Recognition of a bacterial GxxExxY protein by a helical minibinder

A protein surface that mixes aromatic, polar and charged groups sets a binder competing demands. Covering nonpolar atoms is generally favorable, but covering polar ones strips away water whose hydrogen bonds may need replacing. The target here, a bacterial GxxExxY protein, posed that problem across a surface of helix and loop.

Target sequence, possibly a single domain of the protein: MTLVKNKNIYYPKLSYKLTGLFFKVHNELGRSMSERQYCDAFEKHLKENNVEYQREKEINKIFSNVNSRGNIPDFIIDQKIIVDFKAKRLITKEDFYQMMRYLEVANLPLGIIVNFRSHYLSPKRVINPKFHSSNSGNYS

Starting minibinder of 74 residues: MTLLEKIKKLIKLLNSSDVDAETMVELLEQMIGLLEEMIEEGDSEEDIEEVEKMMKKAEKKIVKKFEKEFKKEQ

Modelled complex:
Amino acid sequence: MTLVKNKNIYYPKLSYKLTGLFFKVHNELGRSMSERQYCDAFEKHLKENNVEYQREKEINKIFSNVNSRGNIPDFIIDQKIIVDFKAKRLITKEDFYQMMRYLEVANLPLGIIVNFRSHYLSPKRVINPKFHSSNSGNYS
Amino acid sequence: MTLLEKIKKLIKLLNSSDVDAETMVELLEQMIGLLEEMIEEGDSEEDIEEVEKMMKKAEKKIVKKFEKEFKKEQ
């Protein structure tokens, strides 16, 4: 009997590529570095892999129809996926609420929270339940 | 079936020849949850250390699987 699992339907190829880069960073740096060091290493890999991104930019500066201020995720990848890094003992509900807020403000469907302090990397996918598309888009 | 036995079954699935890297990550996530249960239930330190070693090997295998797949996509 094969395990049934919920696959991410939003940008699966991009999400898969990012996941590989998260694991590469964790393997290279270990678990004892700062959030800034993990972000710096990840950004280097994004550049080397020709992945478009914005780093530490307010959402309202990226999406012209957004008026809300103070929403500054670590990365927005290709204007599609929001990524936040943590280097702490445990991811909290507040971290999920912050990601949910980012996704709703940006009207994006998928976020990923990555805690590099963990012994075993487990990127957490967050789906925006309020996401809506203006057209019948393909999110491949 | 014990928590340790459940984790060993997940490891066997992770090591099968046809598992893609994303599936390996999902299996590792399940093992993390079971390890947390082992710790909460007070399982032996020896069993916990055994699981941790297996999961570290699984993480390295995941990294190698992604590296191979990225090379192929470029």

All structures and binding outcomes were predicted by computation, and none was measured in an experiment. Each trial made one edit to the best design so far and was judged against that design.

Trial 1. With E69I, in the binder's third helix, the design was predicted to bind about as well as the start. The edit exchanged a negatively charged glutamate for a branched hydrocarbon. Neither version could be placed reliably on the target, so no contact could be assigned to either side chain, and Glu69 stayed.

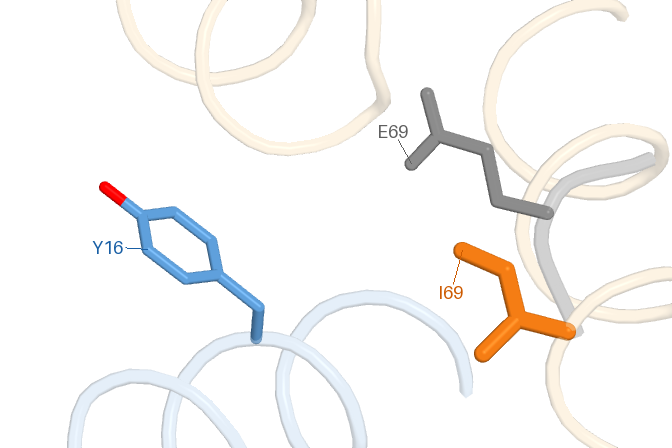
Binder edit E69I is shown with target Tyr16, with the old side chain in gray, the new one in orange and the target in blue. Throughout, dashed lines are the polar contacts of just the one model drawn; only those that persist from model to model count as bonds in the text.

Trial 2. L27F, in the second helix, left predicted binding essentially unchanged. Phenylalanine offered a larger, flatter nonpolar surface than leucine, but the binder had no well-defined position on the target with either residue. The edit was not kept.

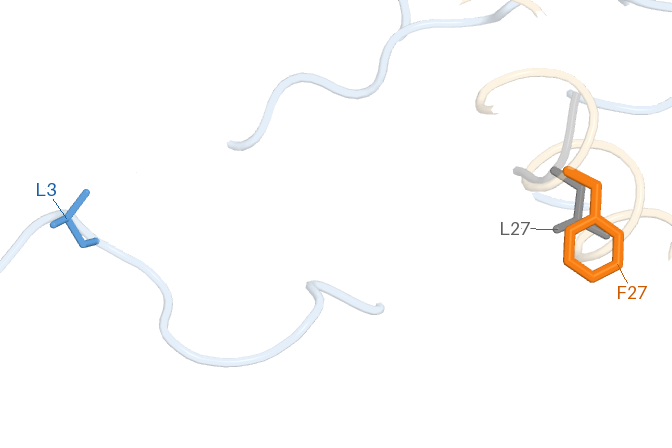
Binder edit L27F is shown with target Leu3.

Trial 3. T23V, also in the second helix, was predicted to bind neither better nor worse. Valine has nearly the shape of threonine, with a methyl group in place of the hydroxyl. This small loss of polarity left the binding geometry unresolved, and the starting design remained the best design so far.

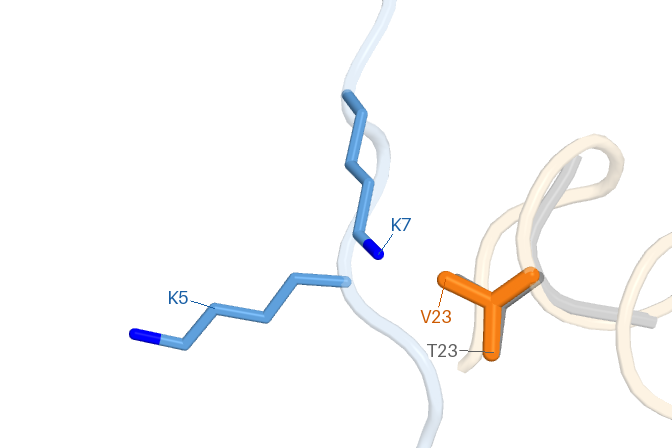
Binder edit T23V is shown with target Lys5 and Lys7.

Trial 4. The V25W variant, altered in the second helix, was predicted to bind more weakly. A bulky indole might have been hard to accommodate where a compact valine had been, but neither design had a dependable orientation on the target, so contacts could not explain the loss. Val25 was retained.

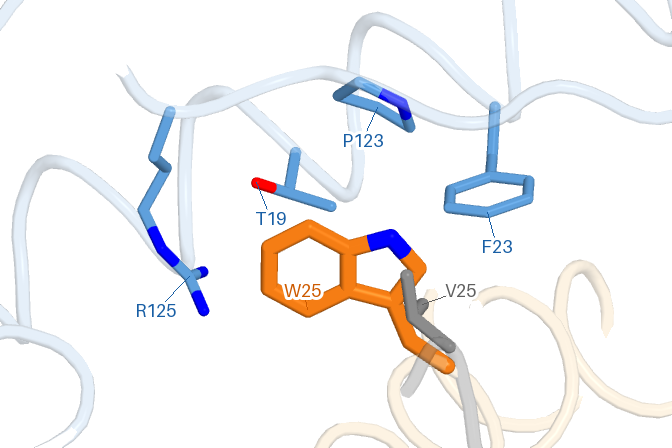
Binder edit V25W is shown with target Thr19, Phe23, Pro123 and Arg125.

Trial 5. Q74K, in the loop at the binder's C terminus, made no appreciable difference to predicted binding. Lysine added a positive charge where there had been a neutral amide, and the arrangement of the complex was as uncertain as before. The edit was set aside.

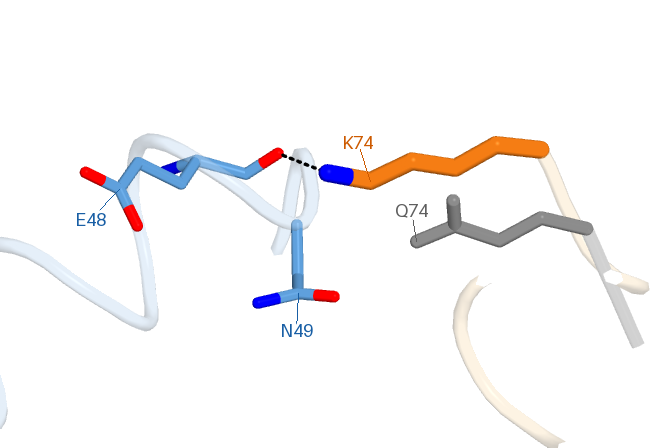
Binder edit Q74K is shown with target Glu48 and Asn49.

Trial 6. E52H, in the third helix, gave a design predicted to bind far more tightly. Whereas the glutamate version had no settled placement, the binder now took up a defined one. Its His52 packed against target Tyr120 and formed hydrogen bonds to that residue through both side chain and backbone. An imidazole can offer a tyrosine a flat surface as well as a polar partner, usually without the cost of burying a charge, and this combination plausibly anchored the helix to the target loop. E52H was carried forward.

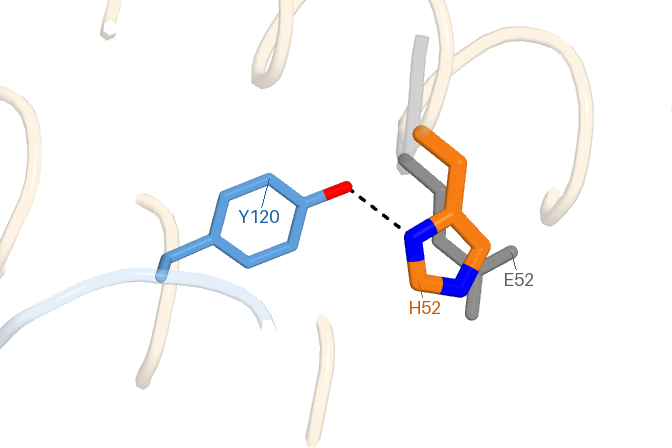
Binder edit E52H is shown with target Tyr120.

Trial 7. With E59W, further along the third helix, the design was predicted to bind far worse. Binder Glu59 had lain against target Phe23 and Tyr120 while hydrogen bonding to His26 and the backbone of Leu121, thereby bridging the target's helix and loop. With tryptophan, the complex no longer had a reliable geometry. The rigid indole was probably too large for this junction, and the edit was dropped.

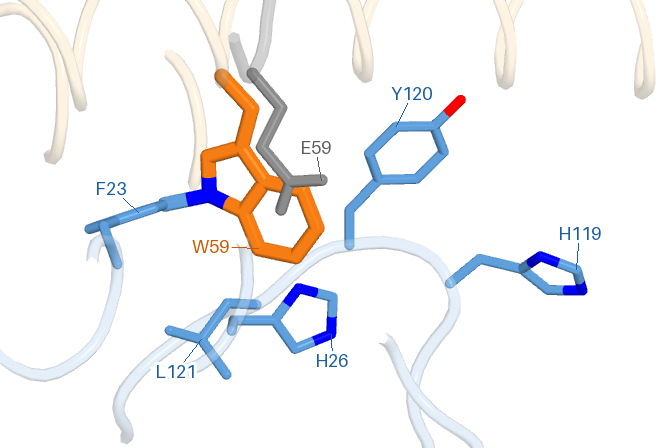
Binder edit E59W is shown with target Phe23, His26, His119, Tyr120 and Leu121.

Trial 8. The E22M variant, changed in the second helix, was predicted to bind more tightly. Glutamate had rested against target Tyr16, and methionine kept that contact while also reaching Thr19. Its flexible, uncharged chain probably suited the tyrosine ring and threonine methyl group better than a carboxylate did. Elsewhere, binder Glu69 gained packing against target Tyr16, and binder Lys56 lost its packing against target Tyr120. The design carrying E22M and E52H became the best design so far.

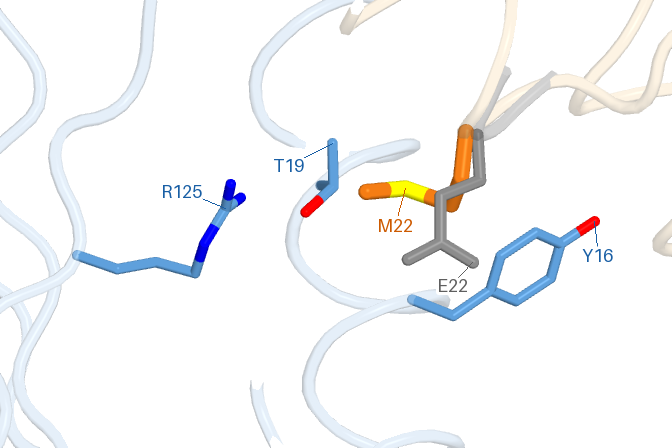
Binder edit E22M is shown with target Tyr16, Thr19 and Arg125.

Trial 9. E67L, in the third helix, was predicted to bind worse. Glutamate had only grazed target Lys24, whereas leucine packed against it, so closer contact did not bring an improvement. One possible reason is that the carboxylate had supplied a loose electrostatic attraction to the lysine, which a hydrocarbon could not replace. Glu67 was kept.

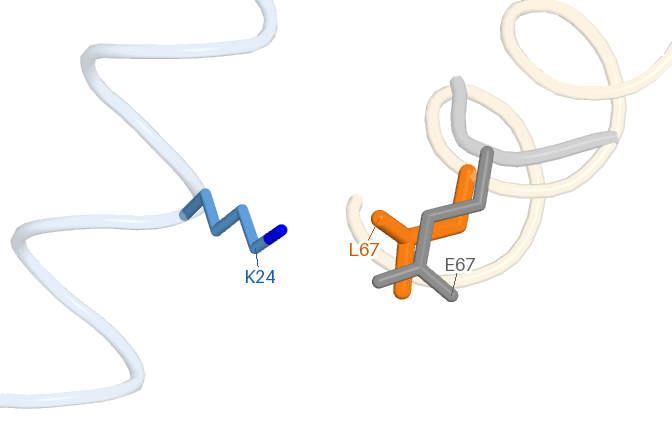
Binder edit E67L is shown with target Lys24.

Trial 10. After K56V, in the third helix, the design was predicted to bind more weakly. Both lysine and valine made only marginal contact with target Tyr120, but binder Glu59 lost its packing against that ring in the variant. The effect may therefore have been indirect, perhaps because valine, which branches close to the backbone, suits a helix less well than lysine. The edit was discarded.

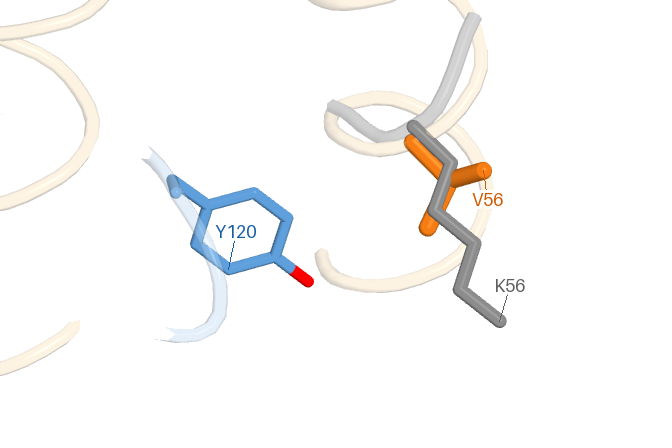
Binder edit K56V is shown with target Tyr120.

Trial 11. M55E, also in the third helix, produced a design predicted to bind far more weakly. Binder Met55 had packed against target Tyr120, and with glutamate the binder lost its defined position altogether. The likely cause was the replacement of a nonpolar surface beside the ring with a charge that is costly to remove from water. Met55 stayed.

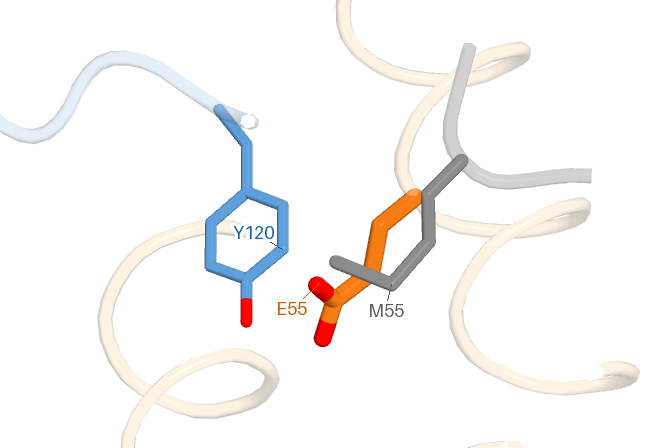
Binder edit M55E is shown with target Tyr120.

Trial 12. With E69F, near the end of the third helix, predicted binding was about the same. Glutamate had both hydrogen bonded to and packed against target Tyr16, while phenylalanine gave up the hydrogen bond and lay against Tyr16 and Lys17. Binder Ala21 gained contact with target Tyr16, binder Lys56 regained packing against target Tyr120, and binder Phe70 exchanged target Tyr16 for target Leu21. The gains and losses appeared to cancel, and the edit was not adopted.

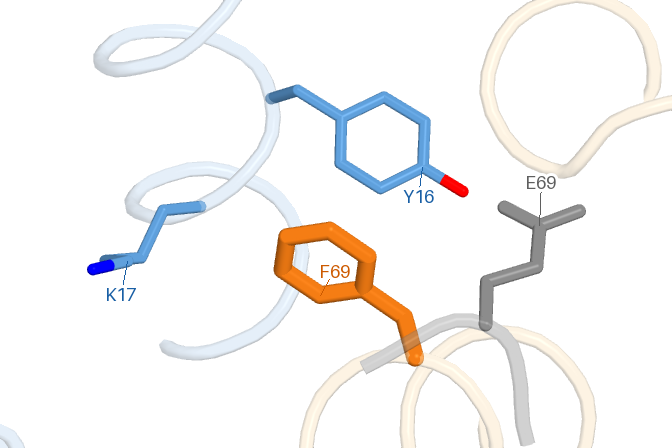
Binder edit E69F is shown with target Tyr16 and Lys17.

Trial 13. E69I, now made in the design carrying E22M and E52H, was predicted to bind worse. Isoleucine lost the glutamate's hydrogen bond and packing with target Tyr16 and found no lasting contact of its own. Binder Phe70 also lost its packing against Tyr16. The same edit had been neutral in trial 1, presumably because there had been no established interface to disturb. Glu69 was again retained.

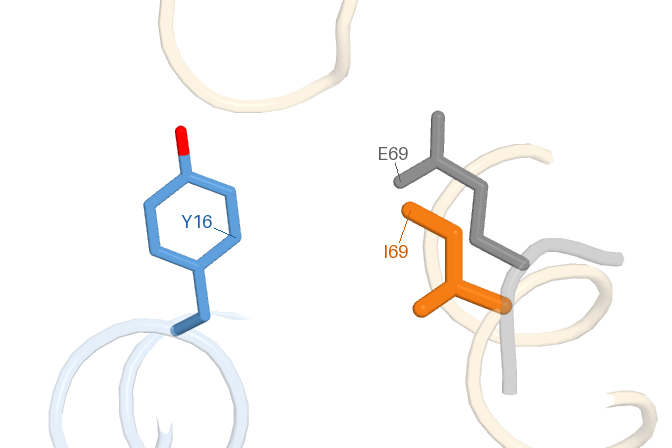
Binder edit E69I is shown with target Tyr16.

Trial 14. E59M, in the third helix, yielded a design predicted to bind better. Methionine gave up the glutamate's hydrogen bonds to target His26 and the Leu121 backbone, and packed against Phe23, His26 and Tyr120. Binder Leu28 gained contact with target Tyr120, although binder Glu69 no longer packed against target Tyr16. The glutamate's hydrogen bonds may not have fully repaid the cost of holding a charge among these rings, a cost that methionine avoided. E59M joined E22M and E52H in the best design so far.

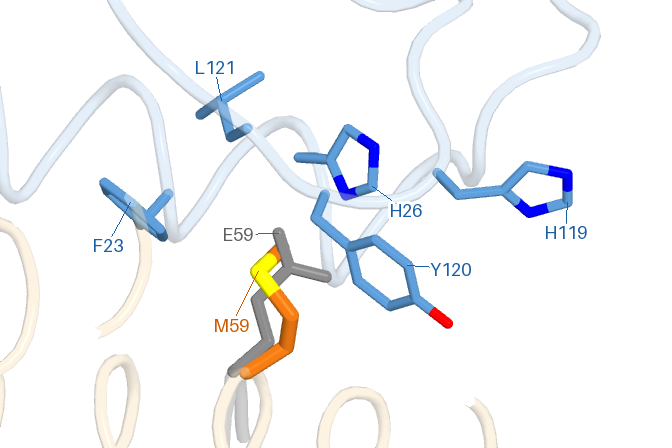
Binder edit E59M is shown with target Phe23, His26, His119, Tyr120 and Leu121.

Trial 15. The M59G variant was predicted to bind far more weakly. Removing the side chain removed its packing against target Phe23, His26 and Tyr120, and glycine made no persistent contact in return. Binder Glu69 recovered its packing against target Tyr16, but this did not compensate. Glycine probably left a gap in the interface and may also have loosened the third helix. Met59 was kept.

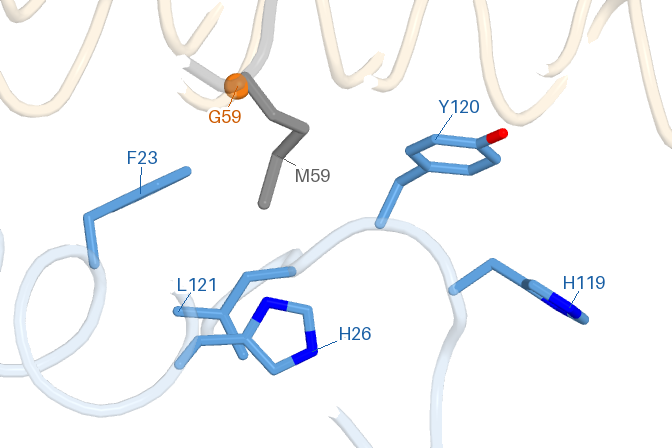
Binder edit M59G is shown with target Phe23, His26, His119, Tyr120 and Leu121.

Trial 16. With I62N, about a turn further along the third helix, the design was predicted to bind far worse. Isoleucine had packed against target Phe23, whereas the asparagine variant could not be positioned with any certainty. A phenyl ring offers an amide no good hydrogen-bonding partner, which suggests that this position depended on nonpolar contact. The edit was not carried forward.

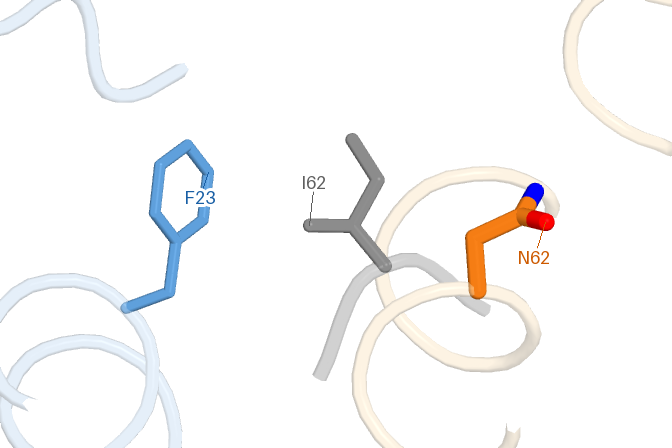
Binder edit I62N is shown with target Phe23, with the variant superimposed on the earlier design's placement.

Trial 17. E69L, in the third helix, was predicted to bind far more weakly. Leucine replaced the glutamate's hydrogen bond to target Tyr16 with packing, and binder Ala21 also came against that ring. Binder Phe70 left target Tyr16 and Lys17 for Leu21, and at the other end of the interface binder Leu35 lost contact with target Tyr120. This pattern suggested a shift of the whole binder. Phenylalanine had caused some of the same changes without penalty in an earlier design, however, so the contacts did not fully explain the size of the loss. Glu69 stayed.

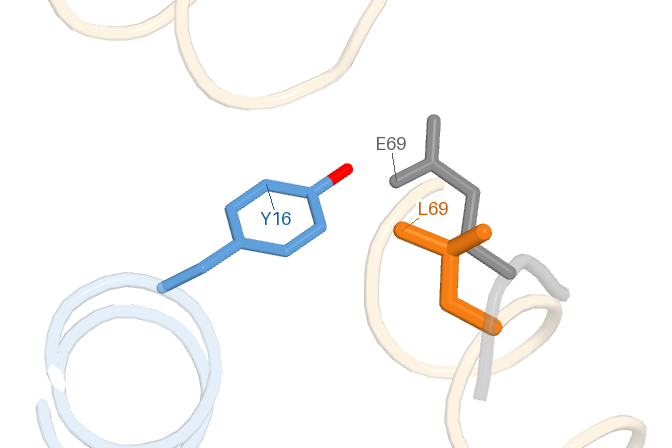
Binder edit E69L is shown with target Tyr16.

Trial 18. M59Q, in the third helix, gave a design predicted to bind about equally well. Glutamine kept the packing against target Phe23 and traded the methionine's packing against His26 and Tyr120 for hydrogen bonds to His26 and the Leu121 backbone. Binder Lys56 and Glu69 regained packing against target Tyr120 and Tyr16, respectively. Glutamine thus had the same hydrogen-bonding partners as glutamate yet matched methionine, which pointed to charge, more than polarity, as the original drawback. With no clear gain, Met59 remained.

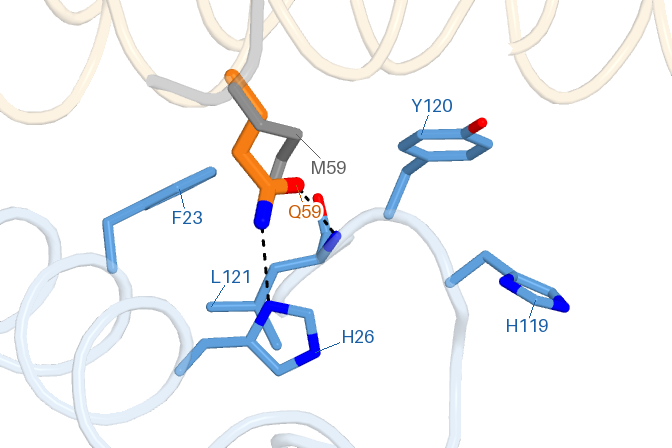
Binder edit M59Q is shown with target Phe23, His26, His119, Tyr120 and Leu121.

The best design overall was that of trial 14, which carried E22M, E52H and E59M. It was predicted to bind far more tightly than the starting design, through a confidently modelled interface.

Final sequence: MTLLEKIKKLIKLLNSSDVDAMTMVELLEQMIGLLEEMIEEGDSEEDIEEVHKMMKKAMKKIVKKFEKEFKKEQ

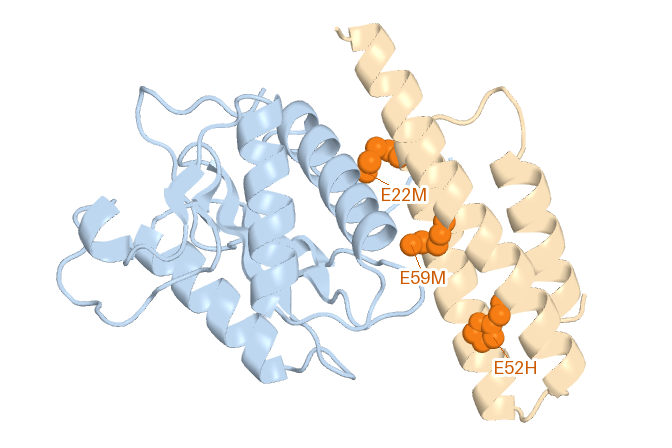
The whole final complex is shown with the target in pale blue, the binder in pale orange and the side chains that differ from the start as orange spheres.

Taken together, the predictions favored a binder whose second and third helices covered the target's aromatic residues Tyr16, Phe23 and Tyr120. Target Tyr120 was met by binder Leu28, Ile32, Leu35, His52, Met55 and Met59, and target Phe23 by binder Val25, Leu28, Met59, Ile62 and Val63. Around target Tyr16, binder Met22, Phe66 and Phe70 supplied packing, and Glu69 supplied a hydrogen bond. Several of these positions were never edited, so their importance was inferred from the model alone.

Among the binder positions tested, the predictions favored histidine at 52, where it combined ring packing with hydrogen bonding, and nonpolar side chains at 22, 55 and 62. Position 59 did best with a flexible, uncharged chain of moderate size, either methionine or glutamine. Lysine at 56 and glutamate at 67 were worth keeping despite their slight contacts, and no replacement improved on glutamate at 69, although phenylalanine matched it. The changes to avoid, by these predictions, were a negative charge at 22, 52, 55 or 59, a polar amide at 62, tryptophan or glycine at 59, and the aliphatic replacements tried at 56, 67 and 69.